Q: The target is a VCBS repeat-containing protein from Pseudomonadota, and the starting design is a 64-residue minibinder.

Target: MFKRVAMALSLGVLAACSPPTAGSDGASAGPAEAAAQTPGGAPAGAEAAIMSWARSQFGETNVFEPVDIFYGDFTGDGAPDALAWVLYSGGGNSALLDVALFRNQGGRMTYYRSAADVYGGEPRDVVFANGRITLTSTMPRPGDARCCPTGSENWTIETD

Starting design: IVERMVDFIRENASEKIFGKVAYQAQNFSVEELEEVVEMLEKDADNPDIAKIIEIVKEEIARQQ

Structure prediction before any mutation:
Amino acid sequence: MFKRVAMALSLGVLAACSPPTAGSDGASAGPAEAAAQTPGGAPAGAEAAIMSWARSQFGETNVFEPVDIFYGDFTGDGAPDALAWVLYSGGGNSALLDVALFRNQGGRMTYYRSAADVYGGEPRDVVFANGRITLTSTMPRPGDARCCPTGSENWTIETD
Amino acid sequence: IVERMVDFIRENASEKIFGKVAYQAQNFSVEELEEVVEMLEKDADNPDIAKIIEIVKEEIARQQ
């Protein structure tokens, strides 16, 4: 009796193989959001804990999504911590920014503090080191249209 | 939103936030910025808040 039917025949799909295809990069749904996220994903439950904090802090419907979240170890304990770039409103078109730091304590993300002086758009080049985080944000330059800032600023956050 | 801006300023008043206040104020209407100034005038004895009031007034002037 030949019962190998199902065996490998679904194989054909598999192979979608990790082709290192640059092409699929550009086709990924939500590339902007993906570009803001750490490859390999967040520590388990981290995103949910951070979003729960943000919604409780600023109101369930006031937090602009997706929230840019970056993971890395700034405490030096070997566990990934987080920085969240939280835009929120209080109604209308106006928005405020909270740059919030979270510690990974026993597998749980706990709000630590905000970096009150950090601002701008499009946070990038985020580097975690023991006791500090560095990043770049987009800034308006003199003469820029409001929609279209052309400058940048480098930030150092002392996390102690 | 005006109340949130005022609360942020009251809690963090120092020269470190001057740039952030100027940046965020650009997203507010003149009416909203005037309310921010009005609420902060009660705290103008604090020299950092007095400077922040000047920054917000500068943005009001720029938008008109």

How does the binder sit?

A: All structures and binding outcomes here are computed predictions, not measurements. The binder mainly uses its first two helices. In the first, Arg4 lies against target Phe58 and Tyr88, Met5 meets target Leu96, and Phe8 and Asn12 touch target Ala116. In the second, Lys20 hydrogen-bonds to the backbone of target Leu97, Ala116 and Val118, while Tyr23 and Gln24 rest on target Tyr119 and Leu96, respectively.

Q: Each trial modifies the parent, meaning the best binder so far. Would a variant with p.Arg4Thr and p.Lys20Tyr bind less well than the parent?

A: Yes, far less well, by prediction. No reliable bound arrangement emerges. Both original side chains hydrogen-bond to target backbone, so either replacement could be responsible.

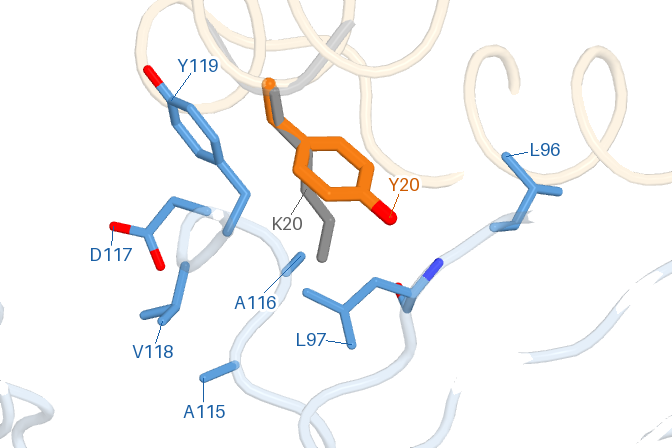
Binder p.Lys20Tyr is overlaid on the parent's pose near target Leu97, Ala116 and Val118, with the old side chain gray, the new orange and target residues blue. These views use one predicted model apiece and draw its polar contacts as dashes; the text follows the consensus of the predictions, so the two can differ.

Q: Would p.Asn12Tyr with p.Gln24Arg bind better or worse than the parent?

A: Far worse in the prediction, with no dependable placement. Larger side chains may fit poorly where binder Asn12 touches target Ala116 and binder Gln24 bonds to target Leu97, but their effects cannot be separated.

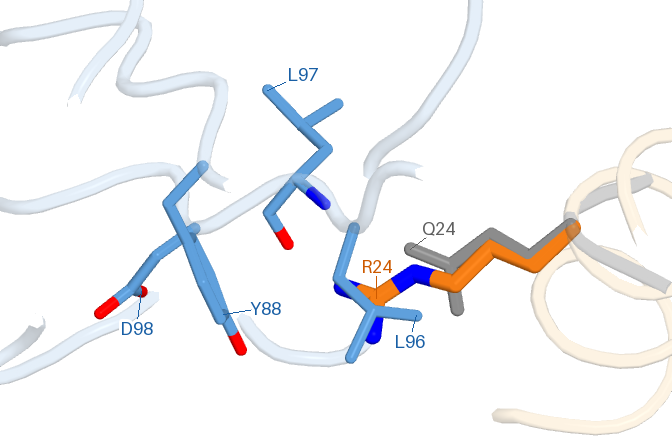
Binder p.Gln24Arg is overlaid on the parent's pose near target Leu96 and Leu97.

Q: After p.Lys20Ile, how well does this binder bind?

A: Probably far less well, and its position becomes uncertain. Lysine's long chain ends in an ammonium group suited to backbone carbonyls. Isoleucine's side chain cannot donate hydrogen bonds, which likely explains the loss.

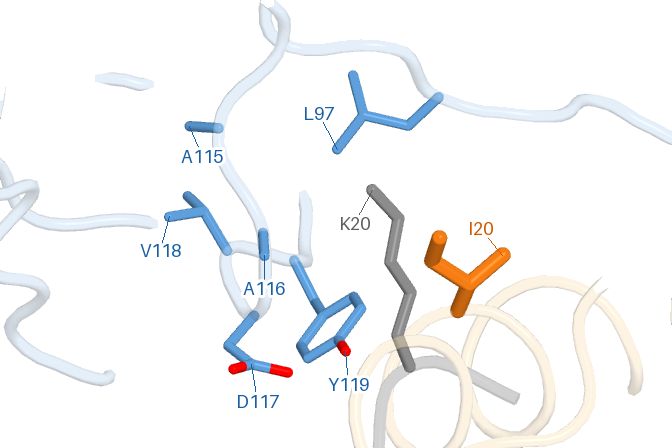
Binder p.Lys20Ile appears beside target Leu97, Ala116 and Val118.

Q: Can a variant with p.Ile17Leu and p.Lys20Phe out-bind the parent?

A: No, it is predicted to fall far short, without a convincing fit. Leucine reshapes a side chain touching target Ala116, while phenylalanine removes the lysine's bonding tip. This trial isolates neither.

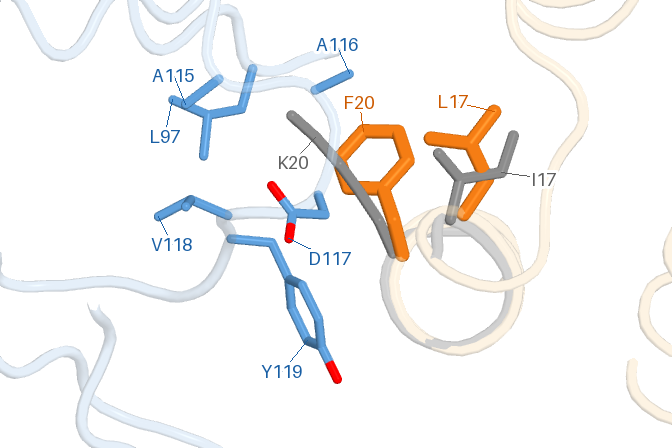
Binder p.Ile17Leu and p.Lys20Phe are overlaid on the parent's pose near target Ala116 and Tyr119.

Q: Is binding preserved, improved or reduced following p.Lys20Phe alone?

A: Predicted binding is greatly reduced, again with no trustworthy placement. This replacement is damaging by itself, suggesting that a ring near target Tyr119 cannot substitute for the backbone bonds.

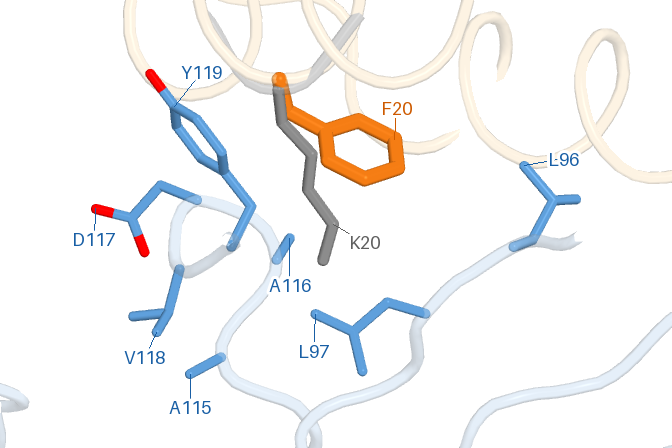
Binder p.Lys20Phe is overlaid on the parent's pose near target Val118 and Tyr119.

Q: What would you expect from p.Lys20Tyr alone?

A: Expect much weaker binding, with no well-defined complex. Tyrosine has a hydroxyl, but a neutral group on a rigid ring apparently cannot reproduce lysine's hold on the target backbone. The starting design remains the parent.

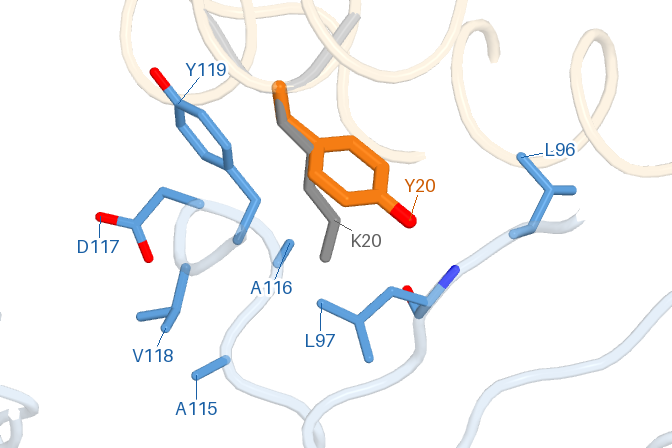
Binder p.Lys20Tyr is overlaid on the parent's pose near target Leu97, Ala116 and Val118.

Q: Would the p.Arg4Phe variant bind less well than the parent?

A: No, it is predicted to bind better, and becomes the parent. Binder Phe4 still lies against target Phe58 and Tyr88, though arginine's bond to the Phe58 backbone disappears, as does one between binder Asn27 and target Ser94. This aromatic patch seems to reward a ring enough to offset both.

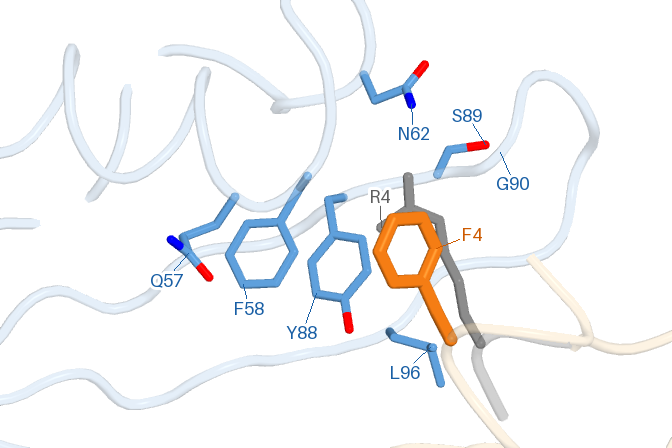
Binder p.Arg4Phe appears beside target Phe58 and Tyr88.

Q: Would p.Phe4Met with p.Gln24Trp bind better or worse than the parent?

A: Far worse, as modelled. Binder Met4 touches target Tyr88 and Gly90 but leaves Phe58. Binder Trp24 rests on target Leu96 and Leu97 without glutamine's backbone bond. Either loss could matter.

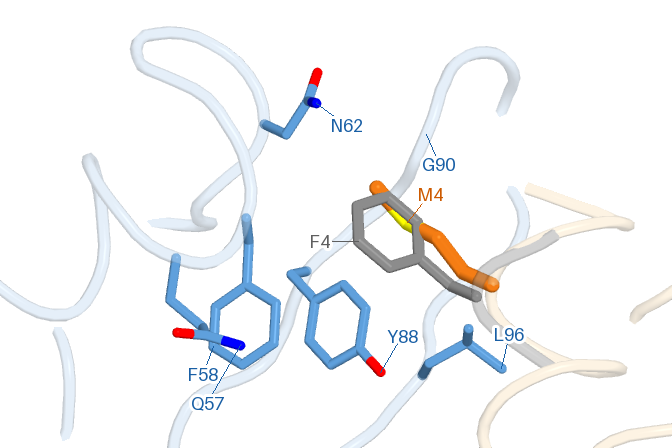
Binder p.Phe4Met appears beside target Phe58, Tyr88 and Gly90.

Q: After p.Gly19Pro, how well does this binder bind?

A: Probably about as well as before, so the parent stays. In the binder's second helix, glycine only grazes target Tyr119, whereas proline sits against it. That added contact brings no evident benefit.

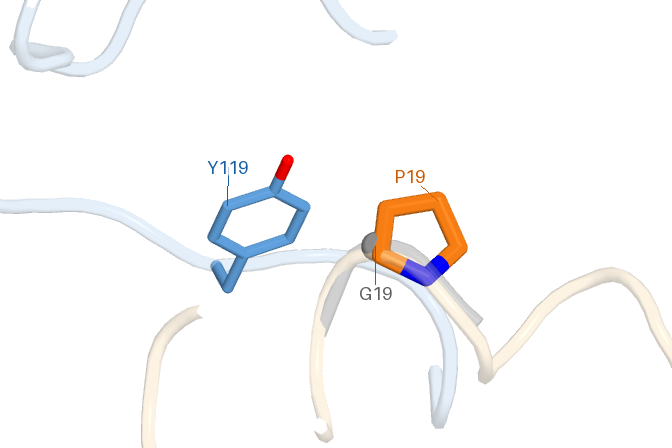
Binder p.Gly19Pro appears beside target Tyr119.

Q: Can the p.Gly19His variant out-bind the parent?

A: No, it is expected to fall short. Histidine bonds to the backbone of target Asp117 and touches target Trp155, but binder Ile1 and Lys20 lose some packing. Accommodating the ring may shift the binder unfavorably.

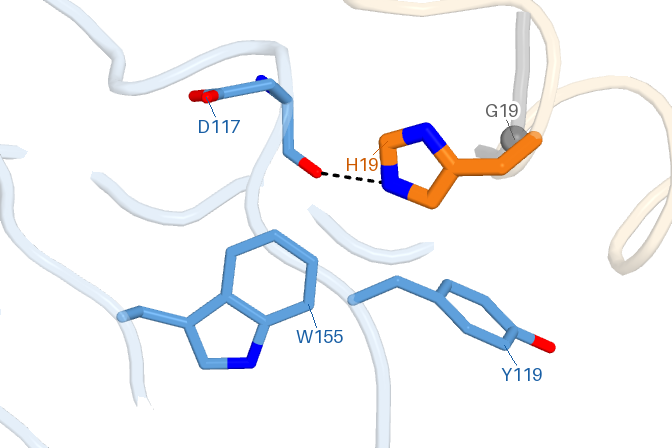
Binder p.Gly19His appears beside target Asp117, Tyr119 and Trp155.

Q: Is binding preserved, improved or reduced following p.Ile1Met?

A: Improved, according to the prediction, and the replacement is carried forward. At the binder's tip, methionine keeps contact with target Gly90 and Leu96 but loses Ser89 and Ser94. The contacts do not explain the gain.

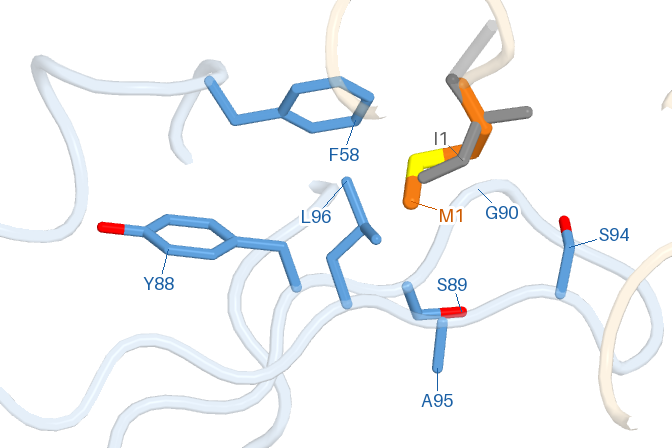
Binder p.Ile1Met appears beside target Gly90 and Leu96.

Q: What would you expect from p.Lys20Arg with p.Glu32Gly?

A: Expect much weaker binding. Binder Arg20 bonds to the same target residues as lysine, but binder Gln24 loses its bond to target Leu97. Binder Glu32 only brushes target Ser94, and glycine makes no lasting contact. Arginine's broader tip may disturb its neighbor, or glycine may loosen the third helix.

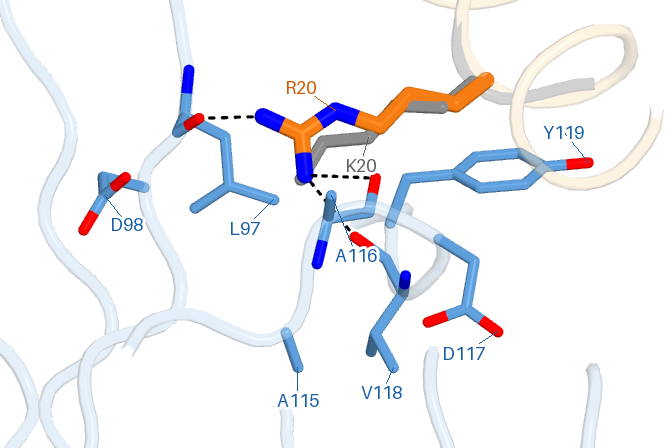
Binder p.Lys20Arg appears beside target Leu97, Ala116 and Val118.

Q: Would p.Met5Phe with p.Arg62Ala bind less well than the parent?

A: No, predicted binding is better, and both enter the parent. Binder Phe5 settles against target Leu96, which methionine by now scarcely reaches. In the binder's fourth helix, Ala62 removes a positive charge near target Arg146, and binder Glu59 gains a salt bridge to that arginine. Fuller packing, reduced repulsion or both could account for the gain.

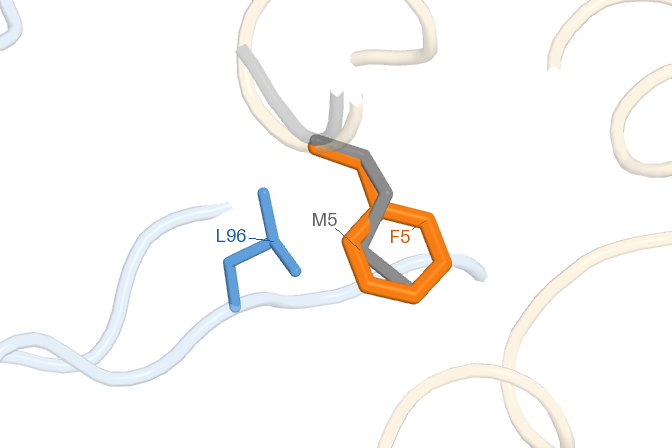
Binder p.Met5Phe appears beside target Leu96.

Q: Would p.Gly19Tyr with p.Tyr23Ser bind better or worse than the parent?

A: Worse, as computed. Binder Tyr19 reaches target Met139 and bonds to the backbone of target Pro140. Binder Ser23 hydrogen-bonds to target Tyr119 but gives up the old ring's contacts with target Gly120 and Pro140. The new ring may not compensate for the old, though neither replacement is isolated.

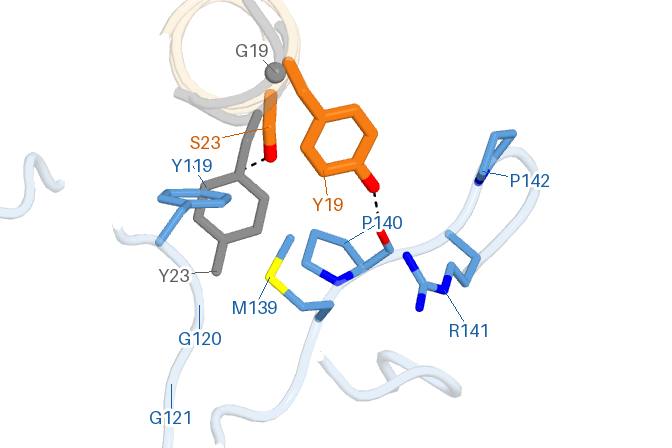
Binder p.Gly19Tyr and p.Tyr23Ser appear beside target Tyr119, Met139 and Pro140.

Q: After p.Lys16Gly and p.Gln24Leu, how well does this binder bind?

A: Probably far less well, and it has no reliable placement. Glycine removes a side chain touching target Asp117 and may weaken the second helix. Leucine cannot make glutamine's bond to target Leu97. Either could contribute.

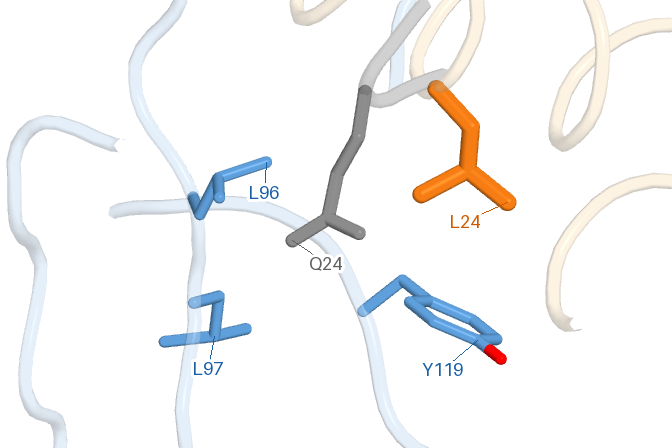
Binder p.Gln24Leu appears beside target Leu96, Leu97 and Tyr119.

Q: Can p.Lys20Ile, applied to the present parent, out-bind it?

A: No, it is predicted to fall far short, leaving the complex unresolved. The gains elsewhere apparently cannot cover for the loss of lysine's bonds to the target backbone.

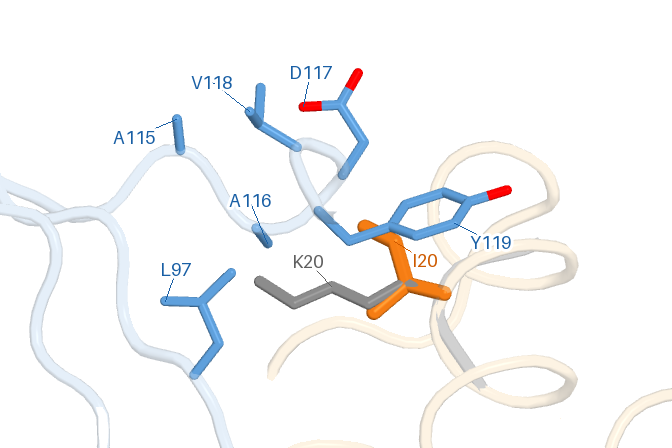
Binder p.Lys20Ile is overlaid on the parent's pose near target Leu97, Ala116 and Val118.

Q: Is binding preserved, improved or reduced following p.Lys16Glu?

A: Roughly preserved in the prediction, so the parent stays. Lysine touches target Asp117, and glutamate puts a like charge beside that aspartate with little apparent cost. Charge here seems to matter little.

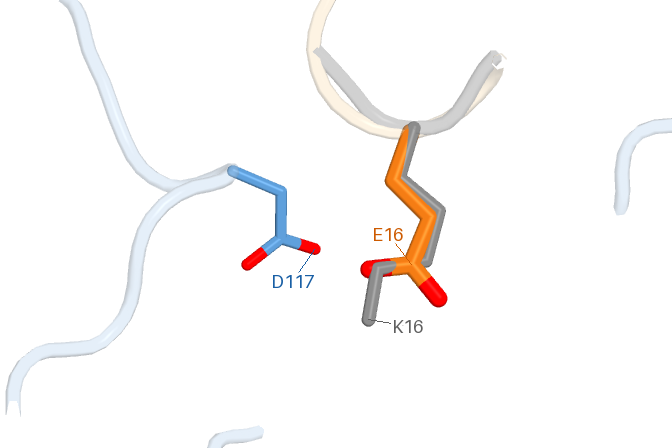
Binder p.Lys16Glu appears beside target Asp117, with the parent overlaid on the variant's pose.

Q: Which design is best overall?

A: The one carrying p.Ile1Met, p.Arg4Phe, p.Met5Phe and p.Arg62Ala. It is predicted to bind far better than the start, with a confidently modelled interface.

Final design: MVEFFVDFIRENASEKIFGKVAYQAQNFSVEELEEVVEMLEKDADNPDIAKIIEIVKEEIAAQQ

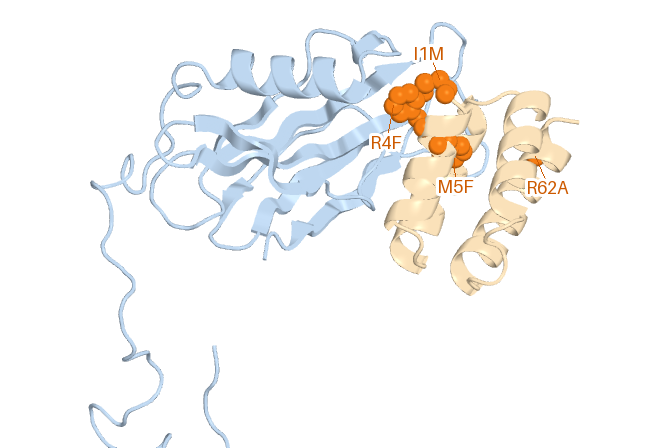
The final complex shows the target in pale blue and the binder in pale orange, with side chains that differ from the start as orange spheres.

Q: What does this target want from a binder?

A: The predictions most clearly favor lysine at binder position 20, bonding to the backbone of target Leu97, Ala116 and Val118. They also favor phenylalanine at binder position 4 against target Phe58 and Tyr88, and methionine at position 1 for unclear reasons. Binder Phe5 on target Leu96 and neutral binder Ala62, which removes a charge near target Arg146, are favored as a pair.

Binder Gln24, bonding to target Leu97, and binder Tyr23, covering target Tyr119, Gly120 and Pro140, look worth keeping, although each is replaced only alongside another residue. Extra contacts from binder position 19 bring no predicted gain. Above all, the predictions argue against trading binder Lys20 for a hydrophobic or aromatic side chain.